A tryptophan on one of its helices is the landmark of this site on SycN, a type III secretion chaperone from Verrucomicrobiota. Leucines and a proline extend the hydrophobic surface, with several acidic residues also within reach. All structures and outcomes here are computed rather than measured, with each sequence change judged by how a model rates the predicted interface.

The target sequence: MTDEIQTFGENIGIPGLAFNKHGVIHLSIENVGELFFETNENHLLIYLLKDYAHDTDSLLWKALNLSHTTTFDFNRLFNPILTENNFLGFLFRFNKNDLQLPDIYKALDQLKELHDLCKIP

The starting nanobody: QVQLQESGGGLVQPGGSLRLSCAASGSTDIILADGWYRQAPGKQRELVAAITFHGGTRYADSVKGRFTISRDNAKNTVYLQMNSLKPEDTAVYYCTALMSPSIFKYWGQGTQVTVSS

The two are predicted to dock like this:
Amino acid sequence: MTDEIQTFGENIGIPGLAFNKHGVIHLSIENVGELFFETNENHLLIYLLKDYAHDTDSLLWKALNLSHTTTFDFNRLFNPILTENNFLGFLFRFNKNDLQLPDIYKALDQLKELHDLCKIP
Amino acid sequence: QVQLQESGGGLVQPGGSLRLSCAASGSTDIILADGWYRQAPGKQRELVAAITFHGGTRYADSVKGRFTISRDNAKNTVYLQMNSLKPEDTAVYYCTALMSPSIFKYWGQGTQVTVSS
Repeated sequence: MTDEIQTFGENIGIPGLAFNKHGVIHLSIENVGELFFETNENHLLIYLLKDYAHDTDSLLWKALNLSHTTTFDFNRLFNPILTENNFLGFLFRFNKNDLQLPDIYKALDQLKELHDLCKIP
Repeated sequence: QVQLQESGGGLVQPGGSLRLSCAASGSTDIILADGWYRQAPGKQRELVAAITFHGGTRYADSVKGRFTISRDNAKNTVYLQMNSLKPEDTAVYYCTALMSPSIFKYWGQGTQVTVSS
């Protein structure tokens, strides 16, 4: 898992990409959002958050519906996230031992797609 | 670990009312949103109502004007007031919670609502 994260960082121009003491990596990506990698006991979490301001409640409704109706389409479980600062997004969970670099790129593409789907009226 | 316990289901005649409750326990995490889903036999689960910790509410078109979602933060409990019930509302009703910093959407065991003459 650590080697995959480091290789990802090198590929995007951030050598030495590593988790902080709380097990978190945070990347603020212009025009994309707030990307997080977070470790816990057995899992790696990859999630993408955006500030939708006053649209958050309407987009949360769509995110809750997507998490129920579209999980099968992504061949992976995901769930919506709401933060205290009213950021909204989606999370994918991976087993640490099974993670490969292509999984990271696919997750990023799918996270961006989920945000786009929320915007569709 | 968060535990959600639904209650308040039962058998009611068309036009009647029920109030569902969902109590959350087992965590110090902050509940940021609650939802009620329902699933009728042979059908997909559908979202019927949601509420944020700021009090914003939303409803499915099929229940607008009849159902009201509310939340008692002191009791850590979300409610679904269901009025003017129809046979089409017959389903198992599930509550959910989105929490911070929780990483999973939590589900209860479900409570049966049956609307029948």

Numbering runs sequentially along each chain, not by an antibody scheme. At the start, the nanobody's L47, A50, R58 and A60 gather around that tryptophan, SycN's W61, while CDR3 lies mainly against the target's strands. Each mutant is built on and compared with the best design so far, which I call the reference.

The first mutant combines A50W in CDR2 with I103L in CDR3. A50 rests against SycN's W61, while I103 touches the target's L45 and L91 and makes a backbone hydrogen bond to N79. The pair comes out behind in the prediction. The model cannot place this mutant reliably, so its contacts are unknown. A tryptophan may be too bulky beside W61, but this comparison cannot separate the two replacements.

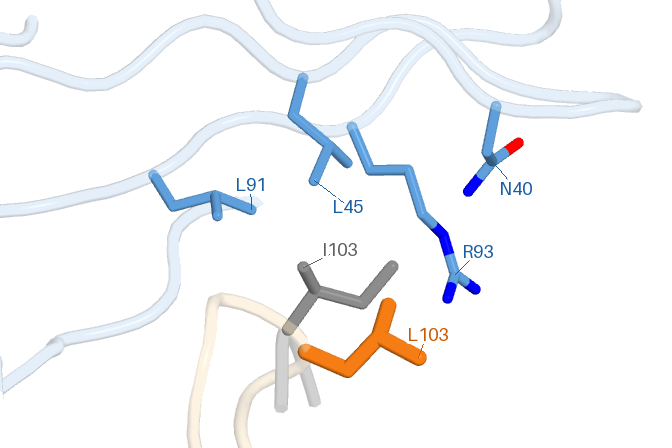
I103L, with the old side chain in gray, the new one in orange, and SycN's N40, L45, L91 and R93 in blue. These views use one predicted model apiece and draw its polar contacts as dashes; some don't hold up in repeat predictions, and the text doesn't count them.

Next come H54L and Y59I in CDR2, where H54 only grazes SycN's N86 and Y59 grazes its W61. The predicted effect is strongly negative. No dependable pose emerges, and such faint original contacts do not explain so large a loss. One possibility is that either residue helps shape the loop.

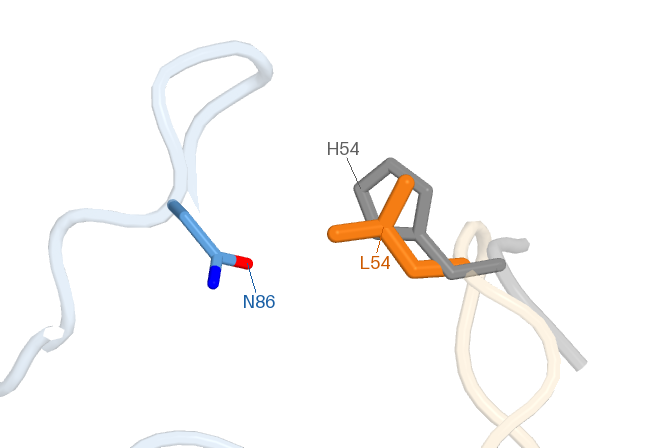
H54L near SycN's N86, with the mutant laid onto the earlier design's pose.

G56K adds a long, positive side chain at a CDR2 glycine that just brushes the target's D57. It underperforms in silico. The lysine lies against D57 without forming a salt bridge, so it may pay for lost freedom and hydration while getting little back.

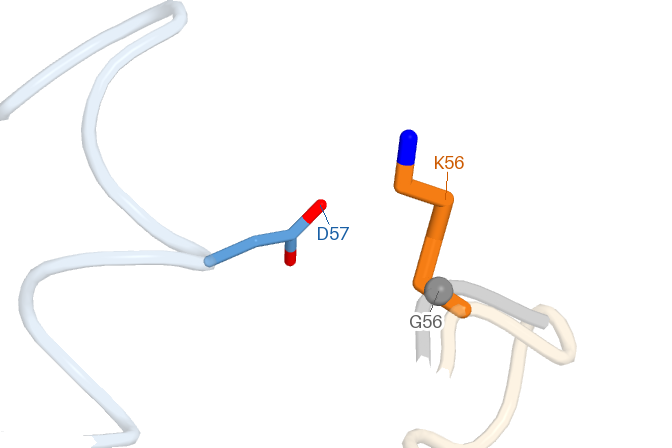
G56K beside the target's D57.

Another mutant makes G56A at that same glycine, along with K105F in CDR3, where the lysine hydrogen-bonds to SycN's S67. This combination is expected to help and becomes the reference. A56 still hardly reaches D57, whereas F105 settles against the target's L64, N79 and P80. Covering that largely nonpolar patch with a ring is the likelier source of the gain, although neither replacement is tested alone.

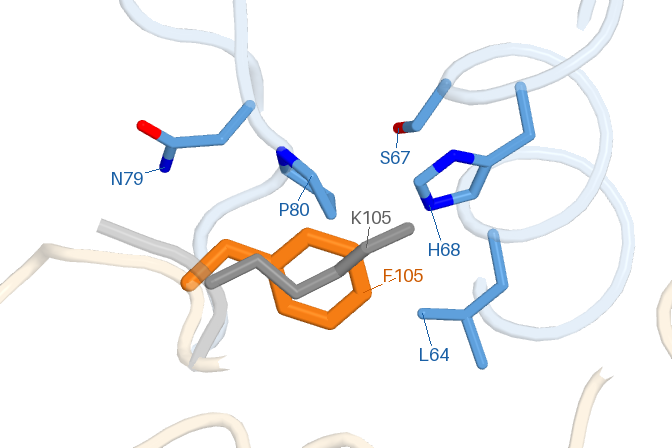
K105F among SycN's L64, S67, H68, N79 and P80.

A56S then puts a hydroxyl on the alanine that skims the target's D57. The prediction is essentially unchanged, so A56 stays. Serine does hydrogen-bond to D57, but that bond probably just substitutes for ones both partners would make with water.

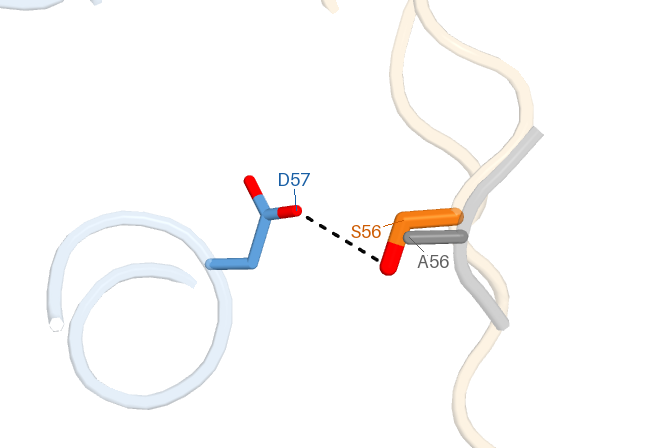
A56S next to the target's D57.

In CDR3, S100K replaces a serine resting on SycN's E84, and F105M replaces the ring on its L64, N79 and P80. Together they are expected to hurt. K100 gains a salt bridge with E84, and M105 keeps the same neighbors, so the contacts alone do not explain the loss. Flexible methionine may cover the patch less well, or lysine may cost more than its bridge returns.

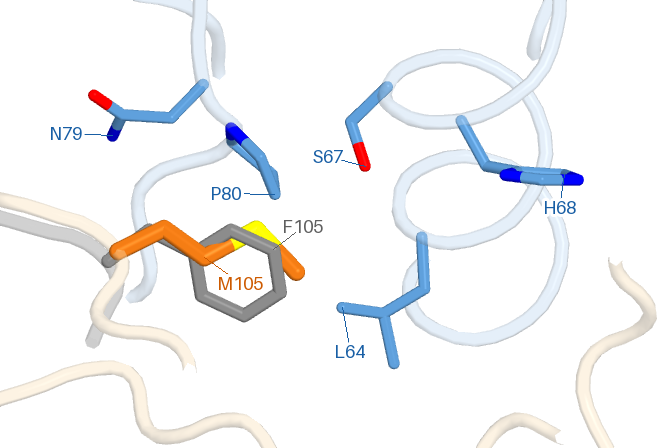
F105M with SycN's L64, S67, H68, N79 and P80.

I103L now appears by itself. In the reference, the isoleucine touches SycN's L45, Y47, I81 and L91, and its backbone bonds to N79. The mutant comes out about level in the prediction and is not kept. Leucine retains the target's Y47, I81 and L91 but loses L45 and the backbone bond. This tolerance suggests that A50W was the trouble in the first mutant, though the background differs a little.

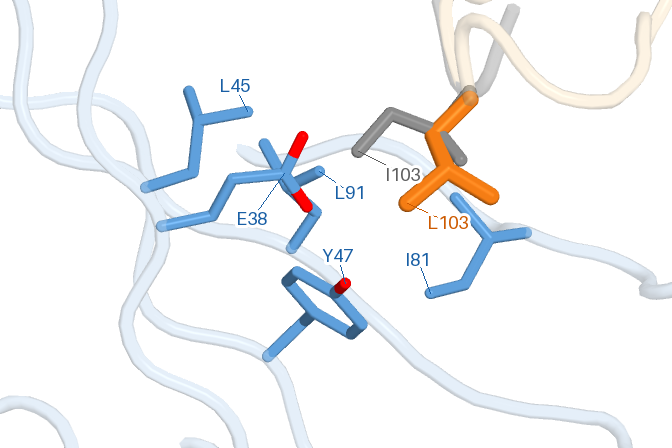
I103L among the target's E38, L45, Y47, I81 and L91.

Back in CDR2, T52N comes with R58K. The threonine makes only glancing contact with SycN's D57 and L60, while the arginine lies against its S58 and W61. This pair comes out far behind in the prediction, and its pose is too uncertain to yield contacts. Lysine keeps the charge but lacks arginine's flat guanidinium group, which may matter beside a tryptophan ring. The asparagine could equally be responsible.

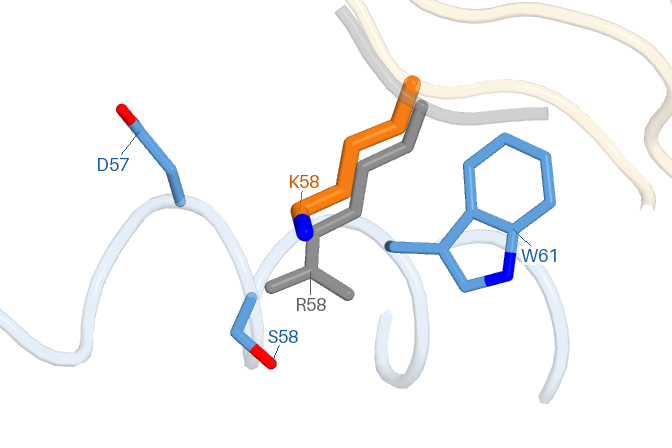
R58K beside SycN's D57, S58 and W61.

I103R changes the CDR3 isoleucine that sits on SycN's L45, Y47, I81 and L91, paired with D34N at a CDR1 position that has no consistent target contact. This mutant outperforms in silico, and both replacements carry forward. R103 forms a salt bridge with SycN's E38 and a hydrogen bond to its Y47, while keeping the packing on Y47 and L91 and the backbone bond to N79. Arginine plausibly suits the spot because its aliphatic stem covers nonpolar surface and its tip reaches polar partners that neither isoleucine nor leucine can bond to. N34 remains out of steady contact, but could contribute indirectly.

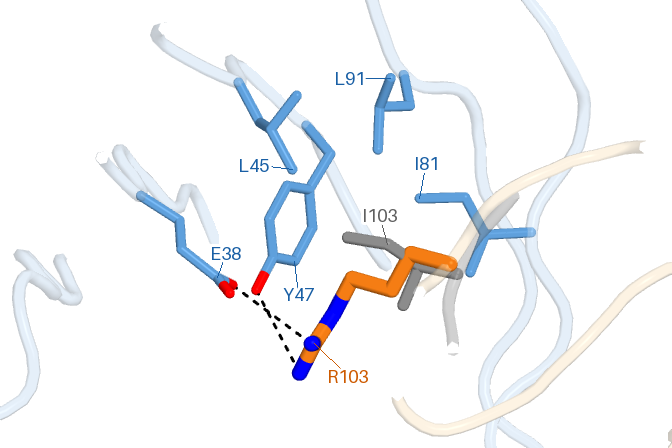
I103R among SycN's E38, L45, Y47, I81 and L91.

L98F and S100T both enlarge CDR3 side chains. L98 leans on the target's P80, and S100 at this point only skims its E84. The predicted effect is negative. Locally there is more contact, with F98 reaching SycN's L60, L64, P80 and L82 and T100 hydrogen-bonding to E84. Elsewhere, though, the nanobody's R103 loses its backbone bond to the target's N79, and its F53 and R58 come away from the target's L82 and D57, respectively. My reading is that the added bulk shifts how the nanobody sits, costing more than the new packing provides.

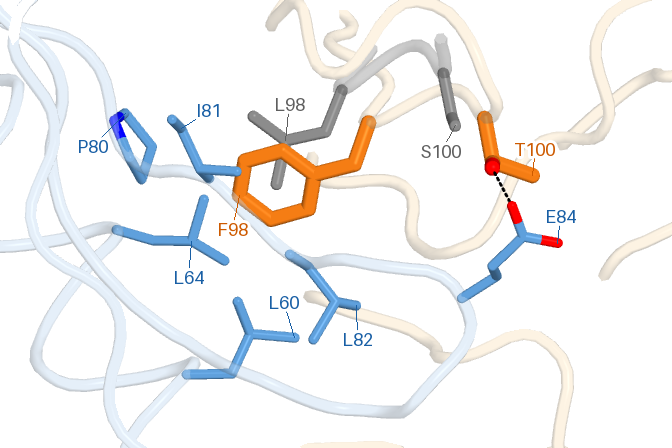
L98F and S100T with the target's L60, L64, P80, I81, L82 and E84.

The next mutant alters two phenylalanines through F53I and F105Y. F53 in CDR2 rests on SycN's L82 and E84, and F105 covers its L64, N79 and P80. The predicted effect is roughly neutral, and the reference stands. Y105 keeps the same partners, I53 has no lasting contact, and R103 loses its hydrogen bond to the target's Y47. Either aromatic ring seems acceptable at 105, and the packing of F53 looks dispensable, unless opposing effects happen to cancel.

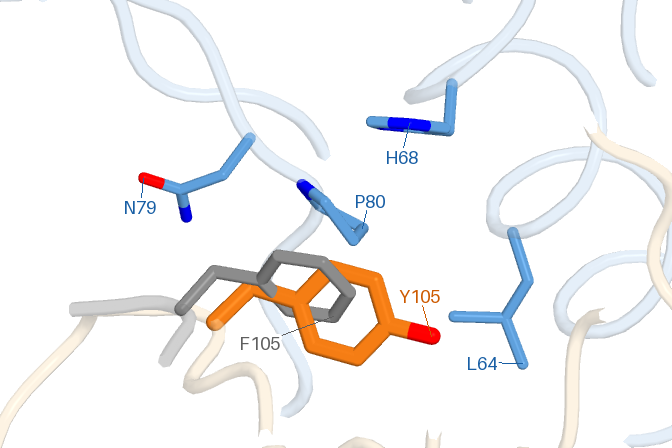
F105Y with SycN's L64, H68, N79 and P80.

T52R and R58W revisit the CDR2 pair, where T52 still just brushes SycN's D57 and L60, and R58 now touches its D57, S58 and W61. The mutant comes out ahead in the prediction and becomes the reference. R52 forms a salt bridge with the target's D57, lies along L60, W61 and L82, and hydrogen-bonds to N86. W58 sits against the target's W61 and N65. Some packing by the nanobody's L47, F53 and A56 is lost in exchange. As at 103, arginine appears to serve a mixed acidic and hydrophobic surface with both tip and stem, while tryptophan offers W61 a broad aromatic partner. How the gain divides between them is unknown.

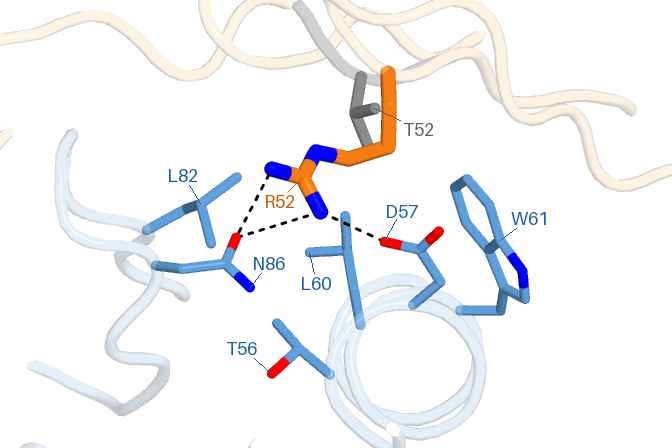
T52R among SycN's T56, D57, L60, W61, L82 and N86.

L32Y then replaces a CDR1 leucine lying across SycN's L82, T83 and E84, while R52N shortens the arginine spanning its D57, L60, W61, L82 and N86. The combination underperforms in silico. Y32 retains only the target's E84. N52 hydrogen-bonds to D57 and touches W61, but gives up the salt bridge and the other contacts. Both positions lose coverage, so either could account for the decline.

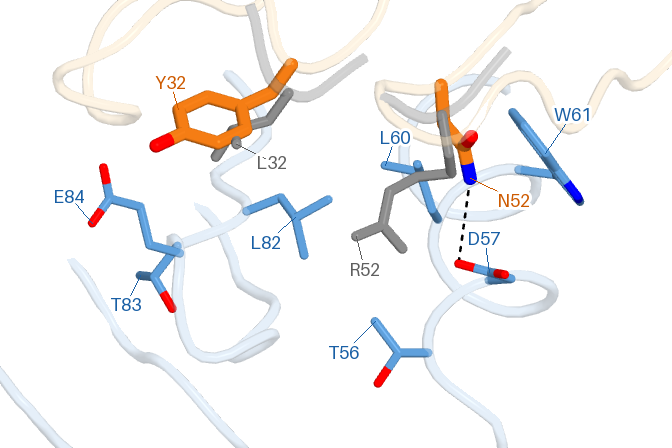
R52N and L32Y with the target's T56, D57, L60, W61, L82, T83 and E84.

L32T and L98H put polar side chains in place of two leucines, the one on SycN's L82, T83 and E84 and the one on its P80. These replacements are expected to hurt badly. T32 makes no consistent contact, and H98 leaves P80 for the target's L82, hydrogen-bonding to its backbone. The nanobody's R103 also picks up a backbone bond to L82, while R52 loses its packing there. The new hydrogen bonds apparently cannot make up for the hydrophobic contacts given away.

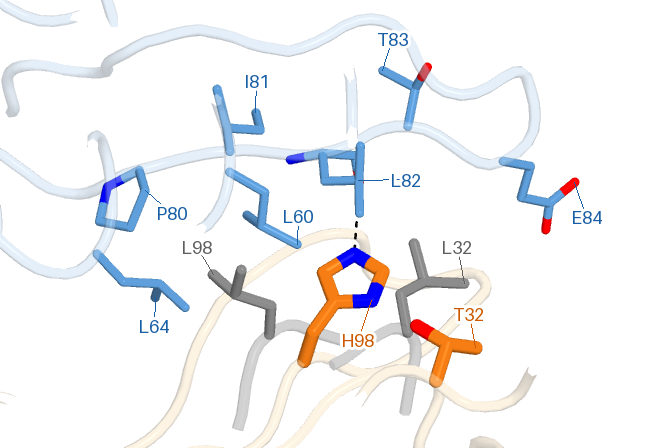
L98H and L32T with SycN's L60, L64 and the stretch from P80 to E84.

F53S is a single replacement in CDR2, at a phenylalanine that no longer touches the target steadily in the reference. The predicted effect is positive, and S53 is kept. Serine has no steady contact either, so although the gain belongs to this replacement, the contacts do not explain it. Removing an idle hydrophobic ring may let the loop settle more comfortably around the neighboring R52.

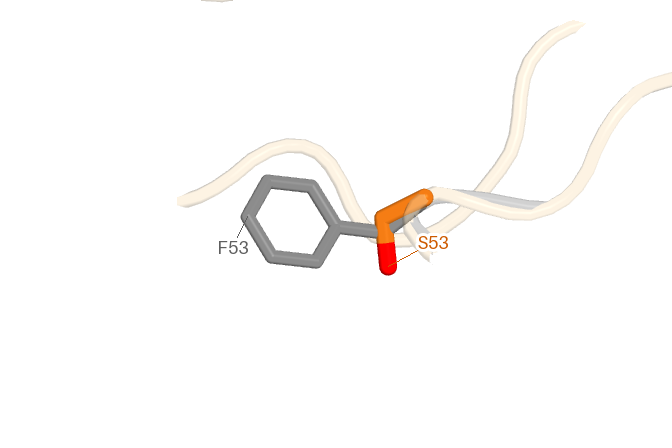
F53S, with no target residue close enough to be drawn.

R52N returns, this time with W58K. R52 bridges to SycN's D57 and contacts its L60, W61, L82 and N86, while W58 rests on its W61 and N65. The mutant comes out behind in the prediction. N52 is left with only a hydrogen bond to D57, and K58 touches the target's S58 and W61 but not N65. The nanobody's H54 and S100 also lose hydrogen bonds, to the target's D57 and E84, respectively. Asparagine seems too short to do arginine's job, though it is never tested alone, and losing the ring at 58 may matter as well.

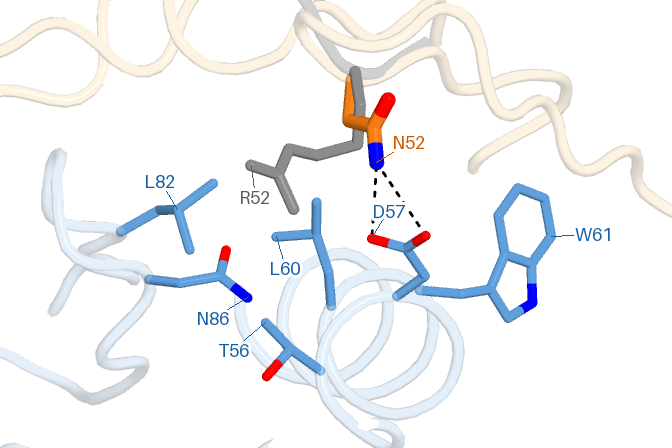
R52N among the target's T56, D57, L60, W61, L82 and N86.

L98A and S100A trim two CDR3 side chains, the leucine on SycN's P80 and the serine that now hydrogen-bonds to its E84. The pair is expected to hurt. A98 merely grazes the target's L82, and A100 touches E84 without the hydrogen bond. Further along the loop, R103 loses its packing against the target's L45, Y47 and L91. Larger, smaller and more polar residues at 98 all appear in losing mutants, which suggests that leucine helps seat CDR3, although each comes with a second replacement.

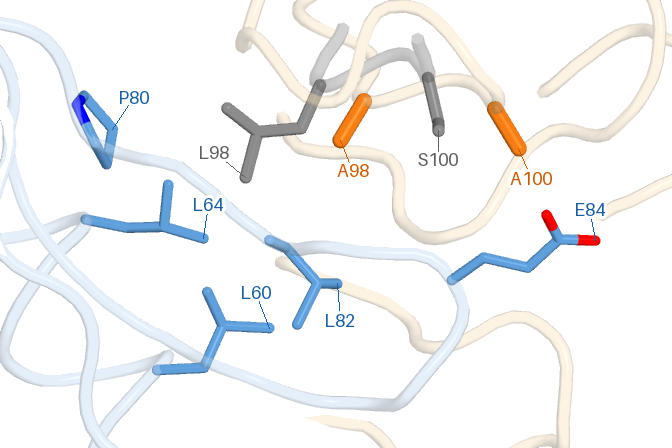
L98A and S100A with SycN's L60, L64, P80, L82 and E84.

The best design overall is the mutant that introduces F53S. It carries D34N, T52R, F53S, G56A, R58W, I103R and K105F, and it far outperforms the starting nanobody in silico, with a confidently predicted interface.

Its sequence: QVQLQESGGGLVQPGGSLRLSCAASGSTDIILANGWYRQAPGKQRELVAAIRSHGATWYADSVKGRFTISRDNAKNTVYLQMNSLKPEDTAVYYCTALMSPSRFFYWGQGTQVTVSS

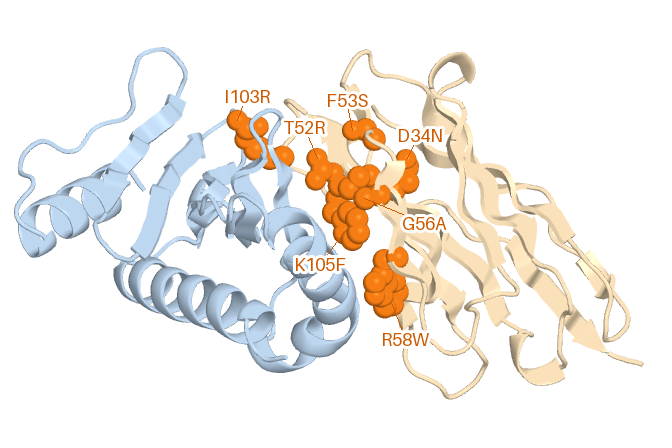
The whole final complex, with SycN in pale blue, the nanobody in pale orange, and the side chains that differ from the start as orange spheres.

For this target, the predictions favor hydrophobic coverage combined with long side chains that reach nearby acids. That means arginine at nanobody position 52, facing SycN's D57, L60, W61 and L82, and arginine at 103, facing its E38, Y47 and L91. They also favor aromatic rings, with tryptophan at 58 against the target's W61 and phenylalanine, or probably tyrosine, at 105 over its L64 and P80. The nanobody's leucines at 32 and 98 are best retained along the target's P80 to E84 stretch, as are small residues at 50, 53 and 56, serine at 100, and the original H54 and Y59.

The predictions argue against making those leucines polar or bulkier, shortening R52, or adding a lysine just because an acid is nearby. Most of these preferences come from paired replacements, so they are firmer for the combinations than for any one position. Across the mutants, a new hydrogen bond or salt bridge is no guarantee of a predicted gain, and it looks most useful when the same side chain also covers nonpolar surface.